# Reading a nanobody interface, swap by swap

Our target is the bacterial HopJ type III effector protein.

Target sequence: MSFTSLDDLKRALEQDPGHIDFADVIALVDAQFSFTATAFANGELQNAAGQNNGSCKLLALGQYLALDKDQTLALFGHYYRDEVLGNPDGSDHGNIRNFMRTGHAGVAFAQFPLLAKA

Starting nanobody, numbered sequentially along the chain: QVQLQESGGGLVQPGGSLRLSCAASGYTSSNYQMNWVRQAPGEGREWVSGIAVRSGETYYADSVKGRFTIARDNVKNTLYLLMDSLKSDDTAVYYCAREDENAIDFGDIDYWGQGTQVTVSS

Predicted complex (target, then binder):
């Protein structure tokens, strides 16, 4: 499902979070924000600037919109729903798995990577 | 179909230099990132450096910042890693890797090369 506004995304998170697509959220971020790749911590996981930019964008979007932990996880779409939840003992997708453990409290950006477009 | 082939590894002394190359073939969009990734014996894979193809922006792990330089030749579709001031800790197999520019994790890498061995030893 594509989104034309941040409010569309927030409504989808409230009404139908299980059908949010990762690519559609990324497209919304790119349409609504200027992105600057930055280093960020996520629990024990350290991400260098330029590493894991999809996670950088979505974890920042979750903070920007004040989404809770479950709403922020829903942004990752099939990576969360299918690949992480379908493989709970796996070691892949470390940013999703760390965020499940420590939530927003574990996420720190060297500088905030999203700047809203005028 | 994307194919990646590394070369330029070898044995060097501490403080030495090497240039790694990665020949890429196959057409792709400009919405990807090319990376160098290394794996020391008995260790997991470690991201080293990346270049965003669309913007040309370059990125480095802290462990190599100031010593390594990533570059891309758009005409030859070749990725380079210029490594200076090499240390024993840099000993590893170095892989060229391609990923979507919006990868969420290290495991999302679409294509890998076979790797080239770099050994730093006195």
């Amino acid at each position: 499902m594509s989104f034309t506004s941040l409010d569309d995304l927030k409504r989808a998170l409230e009404q139908d979070p299980g059908h949010i697509d990762f690519a559609d959220v990324i497209a919304l971020v790119d349409a609504q924000f200027s992105f600057t790749a930055t280093a960020f911590a996520n629990g024990e996981l350290q991400n260098a600037a330029g590493q894991n930019n999809g996670s950088c964008k979505l974890l920042a979007l979750g903070q920007y919109l004040a989404l809770d932990k479950d709403q922020t996880l829903a942004l990752f779409g099939h990576y969360y729903r299918d690949e992480v939840l379908g493989n709970p003992d796996g070691s892949d997708h470390g940013n999703i798995r760390n965020f499940m453990r420590t939530g927003h409290a574990g996420v720190a950006f060297a500088q905030f990577p999203l700047l809203a477009k005028a | 179909q994307v194919q990646l082939q590394e070369s330029g590894g070898g044995l060097v002394q501490p403080g030495g230099s090497l240039r790694l190359s990665c020949a890429a073939s196959g057409y792709t969009s400009s919405n990807y990132q090319m990376n160098w990734v290394r794996q020391a014996p008995g260790e997991g894979r470690e991201w080293v450096s990346g270049i965003a193809v669309r913007s040309g922006e370059t990125y480095y792990a802290d462990s190599v910042k100031g010593r390594f330089t990533i570059a891309r030749d758009n005409v030859k579709n070749t990725l380079y890693l210029l490594m200076d001031s090499l240390k024993s800790d840099d000993t590893a197999v170095y892989y060229c890797a391609r990923e979507d520019e919006n990868a969420i994790d290290f495991g999302d890498i679409d294509y890998w090369g076979q790797g080239t061995q770099v050994t730093v030893s006195s």

Every structure and binding effect here is predicted by computation, and none is measured in a laboratory.

## 1. p.Phe106Met

We begin in the nanobody's third binding loop, CDR3, where p.Phe106Met is predicted to be helpful. Phe106 makes a backbone hydrogen bond to target Asn52, whereas methionine only grazes that residue. Nearby, however, binder Ile104 gains packing against target Ser55, and binder Asp105 gains a hydrogen bond to the backbone of target His93. Perhaps the more flexible side chain lets its neighbours settle. This variant becomes our template, the best design so far, on which we build.

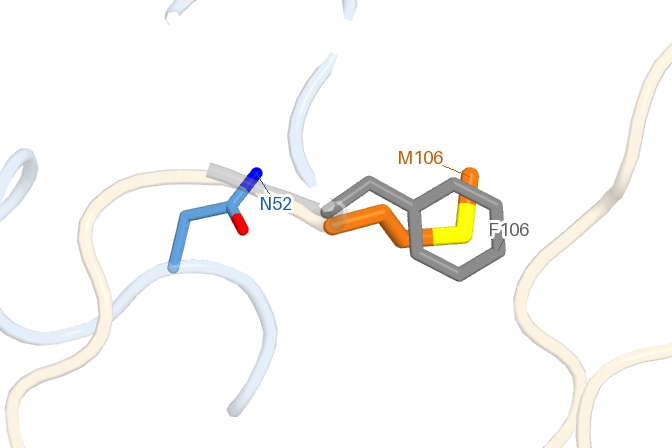
The p.Phe106Met swap beside target Asn52, with the old side chain gray, the new one orange and the target blue. Dashes in these pictures mark polar contacts in a single prediction; only those that persist from model to model count as bonds in the text.

## 2. p.Asp105Gly

One residue earlier, p.Asp105Gly is predicted to be very harmful. The aspartate rests against target His93 and hydrogen-bonds to the backbone of His93 and Gly94, where a target loop enters a helix. Glycine keeps only a backbone bond to target Asn52. The exposed amide groups at the start of a helix generally welcome a carboxylate, and losing that pairing is a likely cost.

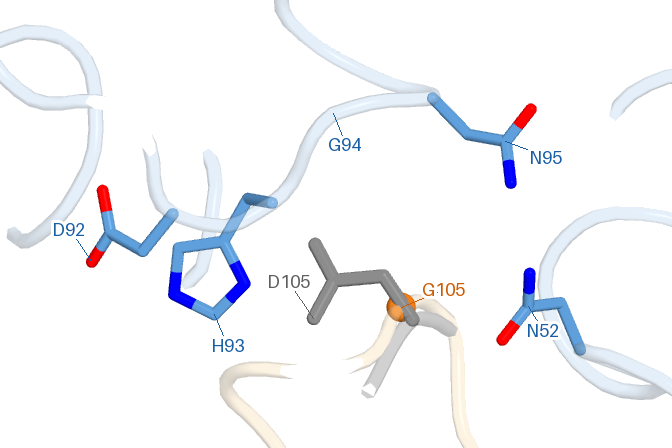
The p.Asp105Gly swap with target Asn52, His93, Gly94 and Asn95.

## 3. p.Tyr59Ser and p.Ile104Leu

Together, p.Tyr59Ser in CDR2 and p.Ile104Leu in CDR3 are predicted to be severely harmful. In the template, Tyr59 lies against target Ala37, Ala49 and Gly50, while Ile104 sits among hydrophobic target residues, including Phe22, Phe76 and Ile96. The variant cannot be placed reliably on the target. Removing the ring or moving the side-chain branch could spoil the fit, but we cannot separate the two.

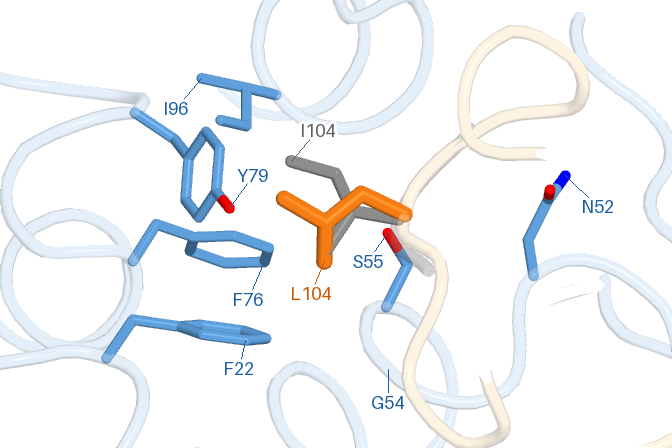
The p.Ile104Leu swap among target Phe22, Phe76, Tyr79 and Ile96.

## 4. p.Gln33Asn and p.Asp105His

Now we pair p.Gln33Asn in CDR1 with p.Asp105His, a combination predicted to be very harmful. Gln33 normally hydrogen-bonds to the backbone of target Gly50, and Asp105 to that of target His93 and Gly94. Asparagine may fall short, and histidine may be too bulky. With no dependable model of this complex, either swap could be responsible.

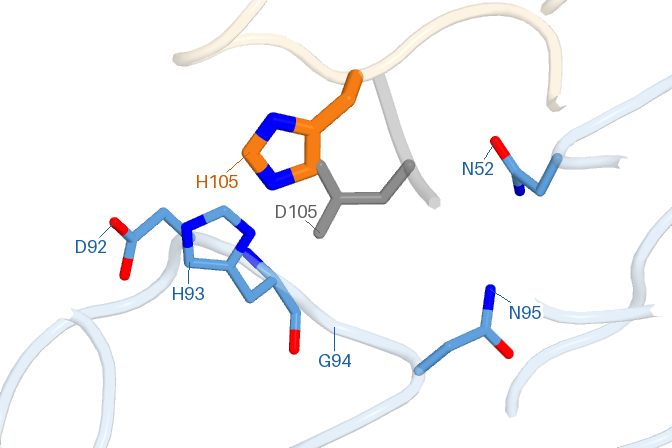
The p.Asp105His swap near target Asn52, His93 and Gly94, with the variant laid onto the template's pose.

## 5. p.Asp108Tyr

Further along CDR3, p.Asp108Tyr is predicted to be harmful. Aspartate only brushes target Tyr79 and His93. Tyrosine packs against both and against target Glu83, and it hydrogen-bonds to Glu83 and His93. Notice that the interface looks richer while the design fares worse. These contacts do not explain the result, and we keep the aspartate.

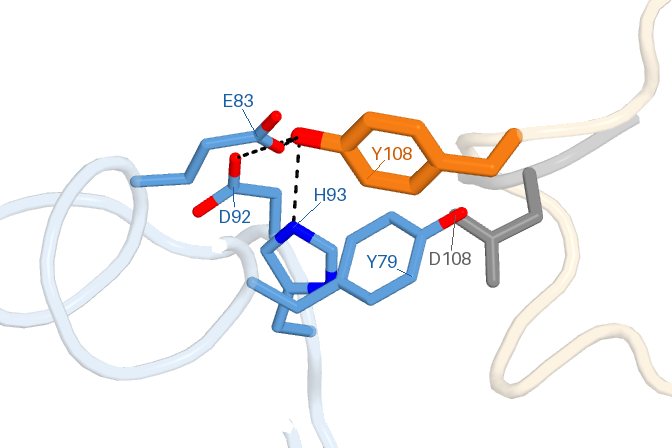
The p.Asp108Tyr swap with target Tyr79, Glu83, Asp92 and His93.

## 6. p.Asn102Tyr

The CDR3 swap p.Asn102Tyr is predicted to be strongly harmful. Asparagine touches target Ile26 and hydrogen-bonds to target Lys57, both in helices. Tyrosine keeps the packing but loses the bond. Elsewhere, binder Gln33 gains a bond to target Asn53, and binder Asp108 meets target Tyr79 but comes close to the similarly negative Glu83. The lost bond and the repulsion may outweigh those gains.

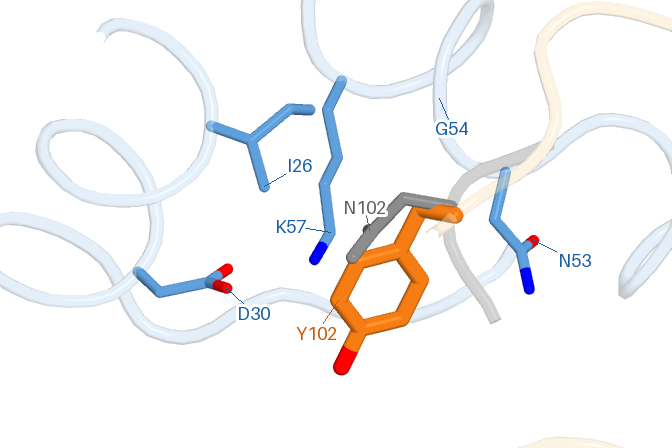
The p.Asn102Tyr swap with target Ile26, Asn53 and Lys57.

## 7. p.Gln33Met

Back in CDR1, p.Gln33Met is predicted to be harmful. Methionine has roughly glutamine's reach but lacks its amide, and the hydrogen bond to the backbone of target Gly50 gives way to a faint touch. Binder Ile104 also loses its packing against target Ser55. This suggests that length alone is not enough at position 33.

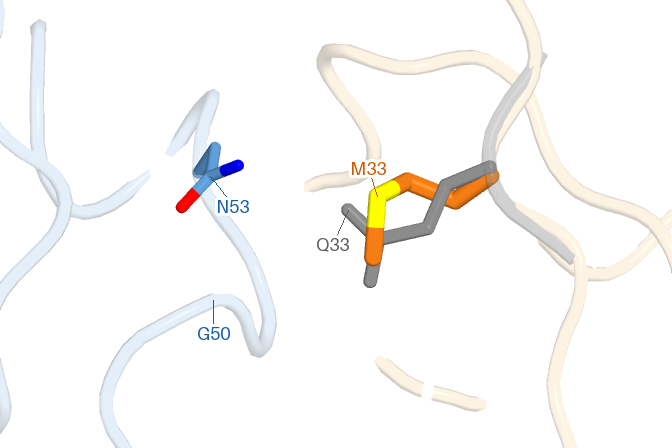
The p.Gln33Met swap beside target Gly50 and Asn53.

## 8. p.Gln33Arg

At the same position, p.Gln33Arg is predicted to be very harmful. Arginine can donate hydrogen bonds, so in principle it could replace glutamine's link to target Gly50, yet no convincing bound arrangement emerges. Its extra length or positive charge may be unwelcome where a neutral amide fits.

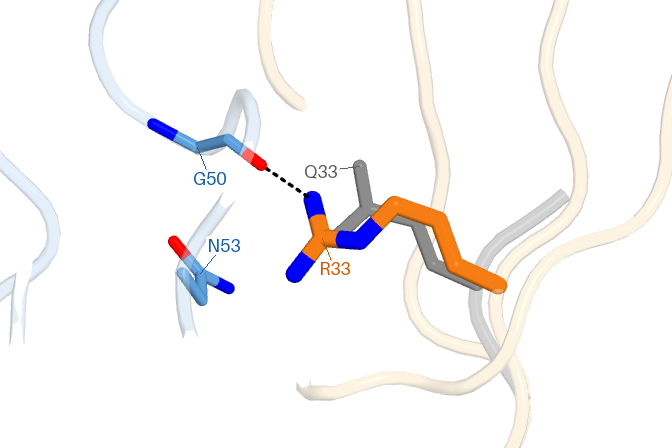
The p.Gln33Arg swap beside target Gly50 and Asn53.

## 9. p.Gly107Ser

Returning to CDR3, we have p.Gly107Ser, which is predicted to be helpful. Glycine makes no lasting contact with the target, while serine leans on target Asp92 and hydrogen-bonds to His93. A small polar side chain seems well suited to this polar loop, even though binder Ile104 gives up its own contact with target His93. Ser107 joins Met106 in the template.

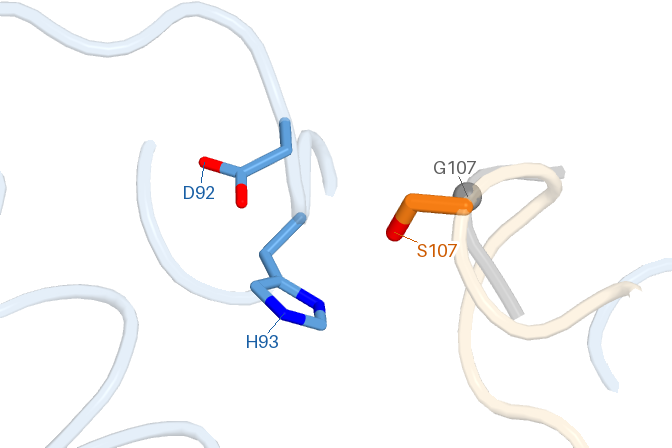
The p.Gly107Ser swap beside target Asp92 and His93.

## 10. p.Asp105Leu

On this template, p.Asp105Leu is predicted to be severely harmful. Aspartate packs against target His93 and bonds to the backbone of Gly94, whereas the leucine variant has no reliable placement. Leucine branches much as aspartate does, but its side chain cannot hydrogen-bond, which points to a need for polar atoms here.

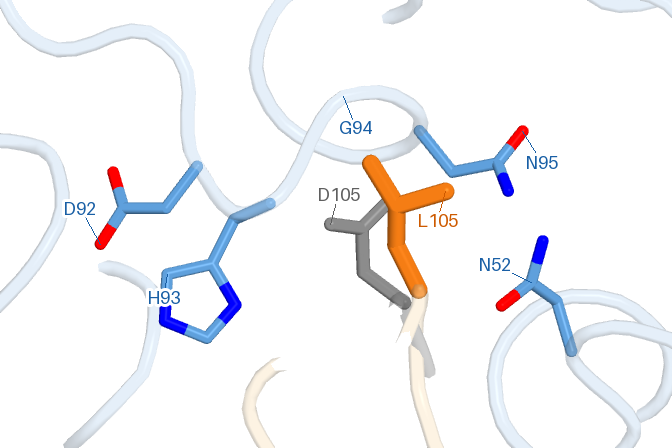
The p.Asp105Leu swap with target Asn52, His93, Gly94 and Asn95.

## 11. p.Asn102Tyr

With Ser107 in place, p.Asn102Tyr is again predicted to be very harmful. The ring now lies against target Ile26, Asn53 and Lys57, but asparagine's bond to Lys57 is gone. Binder Ile104 loses packing against target Gly54 and Ser55, binder Asp105 loses its backbone bond to target Asn52, and binder Asp108 approaches the like charge of target Glu83. The bulky ring apparently disturbs the surrounding loop.

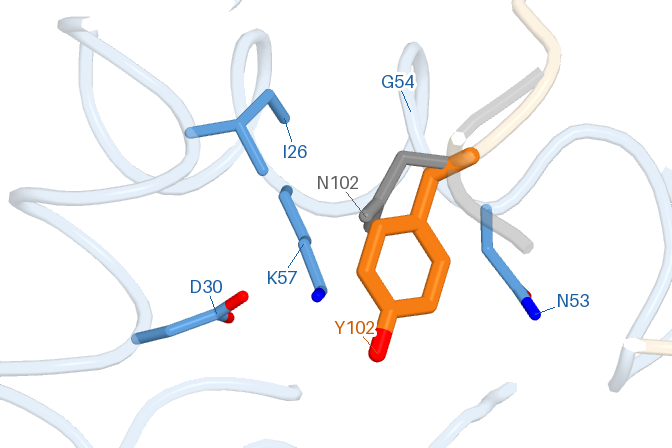
The p.Asn102Tyr swap with target Ile26, Asn53, Gly54 and Lys57.

## 12. p.Asp105Thr

Next comes p.Asp105Thr, predicted to be strongly harmful. Threonine still contacts target His93 and hydrogen-bonds to the backbone of Gly94 and Asn95. But the backbone bond to target Asn52 disappears, as does the packing of binder Ile104 against target Gly54 and Ser55. Threonine branches right beside the main chain, so it may supply suitable chemistry in an awkward shape.

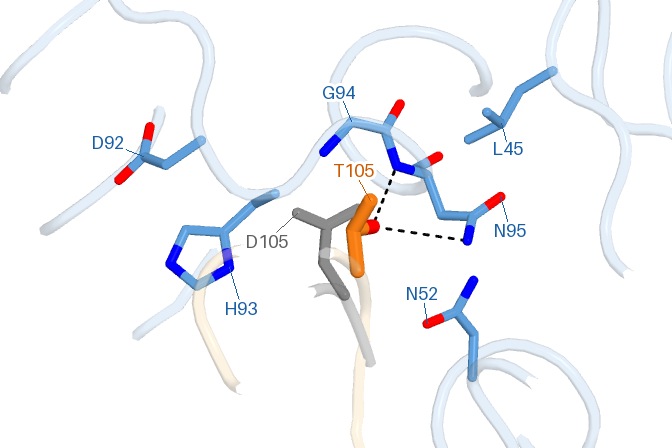
The p.Asp105Thr swap with target Asn52, His93, Gly94 and Asn95.

## 13. p.Asn102Ile and p.Asp105Asn

Combining p.Asn102Ile with p.Asp105Asn is predicted to be very harmful. Isoleucine removes the amide at the position that bonds to target Lys57, and asparagine removes the negative charge beside target His93 and Gly94. The modelled complex is too uncertain to give us new contacts, and we cannot say how either swap would fare alone.

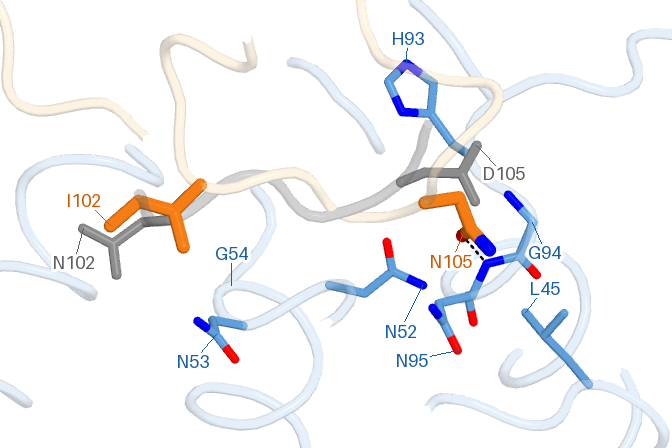
The p.Asn102Ile and p.Asp105Asn swaps with target Asn52, Asn53, His93 and Gly94.

## 14. p.Tyr59Glu and p.Asn102Glu

The pair p.Tyr59Glu and p.Asn102Glu is predicted to be severely harmful. You might imagine Glu102 forming a salt bridge with target Lys57, but we have no trustworthy pose to support that. Meanwhile, Glu59 puts a charge in place of the ring that covers target Ala37, Ala49 and Gly50. Either change, or both, could account for the loss.

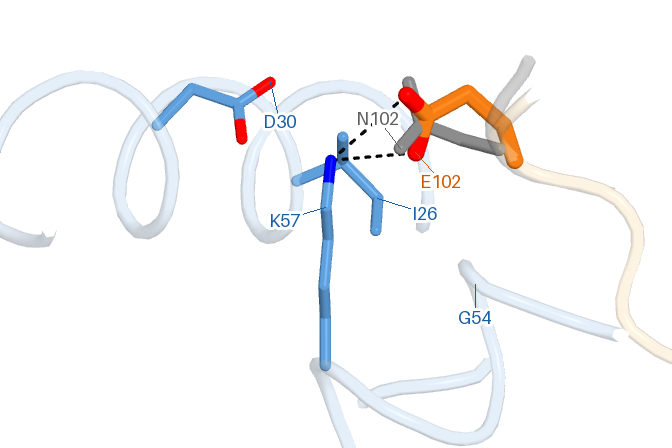
The p.Asn102Glu swap with target Ile26, Asp30, Gly54 and Lys57.

## 15. p.Asn102His

On its own, p.Asn102His is predicted to be very harmful. Histidine keeps the contact with target Ile26 and adds one with Phe22, but it makes no hydrogen bond to Lys57. As with tyrosine, packing from a ring seems a poor exchange for the compact amide and its bond.

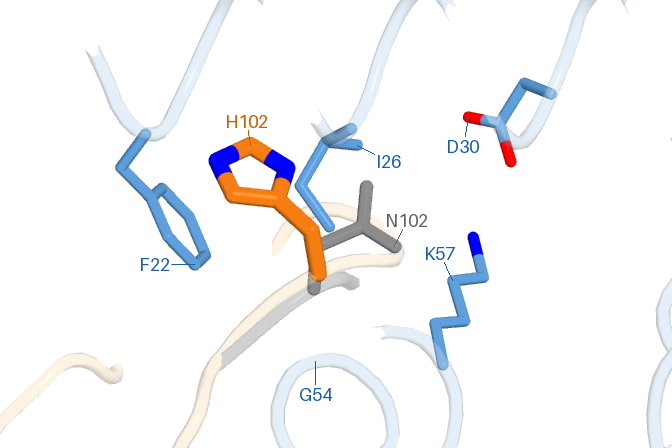
The p.Asn102His swap with target Phe22, Ile26 and Lys57.

## 16. p.Asp108Tyr

We revisit p.Asp108Tyr, now next to Ser107, and it is predicted to be strongly harmful. Where aspartate lightly touches target Tyr79 and His93, tyrosine packs against Tyr79 and hydrogen-bonds to it. Binder Asp105 gains a bond to target His93, while binder Ile104 loses packing against target Ser55. That loss may contribute, but it does not occur in variant 5, so tyrosine's cost remains largely unexplained.

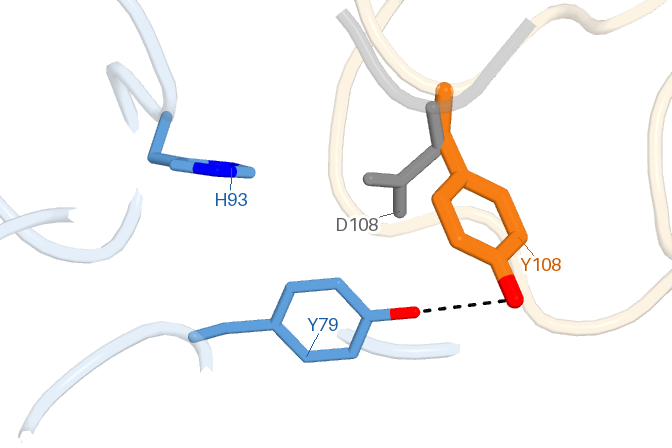
The p.Asp108Tyr swap beside target Tyr79 and His93.

## 17. p.Ile104Met

The swap p.Ile104Met is predicted to be harmless, leaving the design about level with the template. Methionine retains packing against target Phe22, Gly54, Phe76 and Tyr79, along with backbone bonds to Ser55 and Asn95, though it no longer packs against Ser55 or Ile96. This largely hydrophobic site seems to accept another nonpolar side chain of similar size. With no clear gain, the template keeps isoleucine.

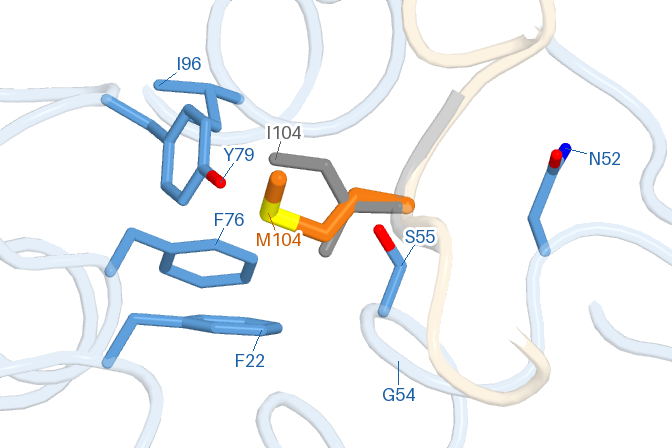
The p.Ile104Met swap among target Phe22, Phe76, Tyr79 and Ile96.

## 18. p.Ser30Asp and p.Ser55Asp

Two nanobody swaps, p.Ser30Asp in CDR1 and p.Ser55Asp in CDR2, are together predicted to be helpful. Neither position touches the target consistently, before or after, so the contacts offer no explanation. The added negative charge might act at a distance or alter the loops, but that is conjecture. Both swaps enter the template, and neither can take the credit alone.

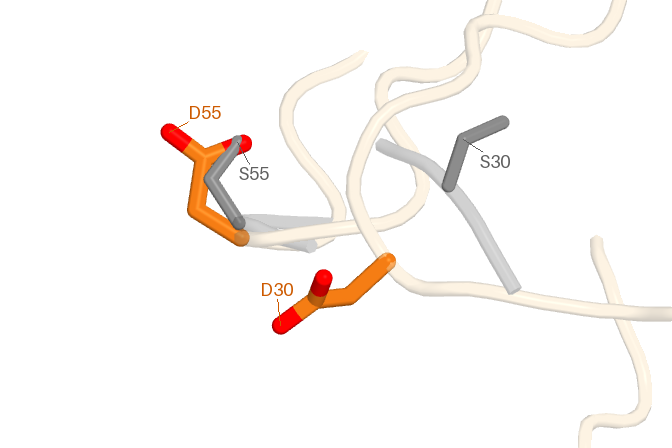
The p.Ser30Asp and p.Ser55Asp swaps, with the old binder laid onto the new pose and no target residue near enough to draw.

## 19. p.Asp105Ser

In CDR3, p.Asp105Ser is predicted to be harmful. Serine reproduces aspartate's contacts: the backbone bond to target Asn52, packing against His93, and hydrogen bonds to the backbone of Gly94 and Asn95. The difference may lie in bond strength, since a neutral hydroxyl is expected to hold backbone amides less firmly than a carboxylate does. Aspartate stays.

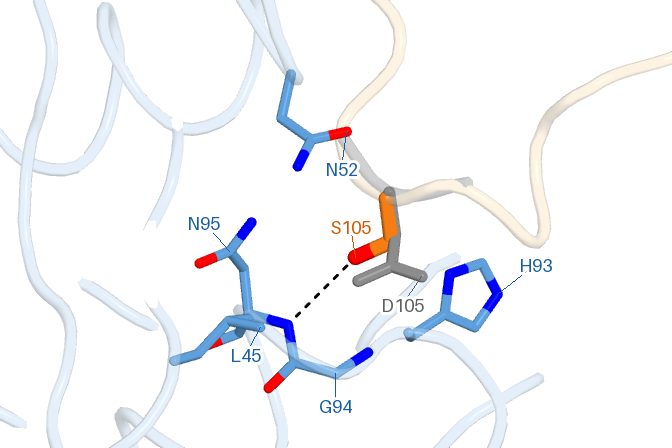
The p.Asp105Ser swap with target Asn52, His93, Gly94 and Asn95.

## What this target wants from a binder

Our best design is variant 18, which carries p.Ser30Asp, p.Ser55Asp, p.Phe106Met and p.Gly107Ser. It is predicted to be far better than the start, and its interface is modelled with confidence.

Final sequence: QVQLQESGGGLVQPGGSLRLSCAASGYTSDNYQMNWVRQAPGEGREWVSGIAVRDGETYYADSVKGRFTIARDNVKNTLYLLMDSLKSDDTAVYYCAREDENAIDMSDIDYWGQGTQVTVSS

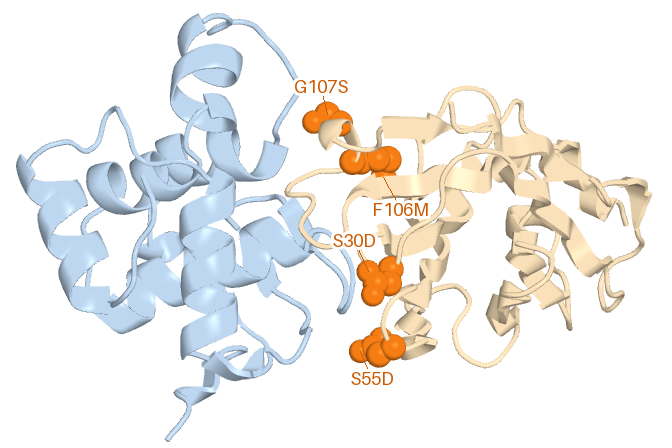
The whole final complex, with the target pale blue, the binder pale orange and side chains that differ from the start as orange spheres.

The predictions favor an interface built around CDR3. Position 104 suits a hydrophobic side chain, isoleucine or methionine, against target Phe22, Phe76 and Tyr79. Beside it, binder Ala103 bonds backbone to backbone with target Asn53 and Gly54. Compact polar residues flank this pair: asparagine at 102 for target Lys57, and aspartate at 105 for the backbone of target Gly94 and Asn95. Among the replacements tried at 105, serine costs least.

Further along the loop, the predictions favor methionine over phenylalanine at 106, serine at 107 against target Asp92 and His93, and aspartate at 108, which bonds to target His93 in the final model. Outside CDR3, binder Gln33 offers a neutral amide to target Gly50, while binder Tyr59 and the unvaried framework residue Trp47 lay aromatic rings against the target loop from Ala48 to Gln51. Aspartates at binder positions 30 and 55 are favored as a pair, without steady contact.

The predictions argue against rings at 102, tyrosine at 108, methionine or arginine at 33, and especially glycine, leucine or threonine at 105. Extra contacts alone do not make a better design here, and the safer course is to preserve the hydrophobic anchor and the hydrogen bonds around it.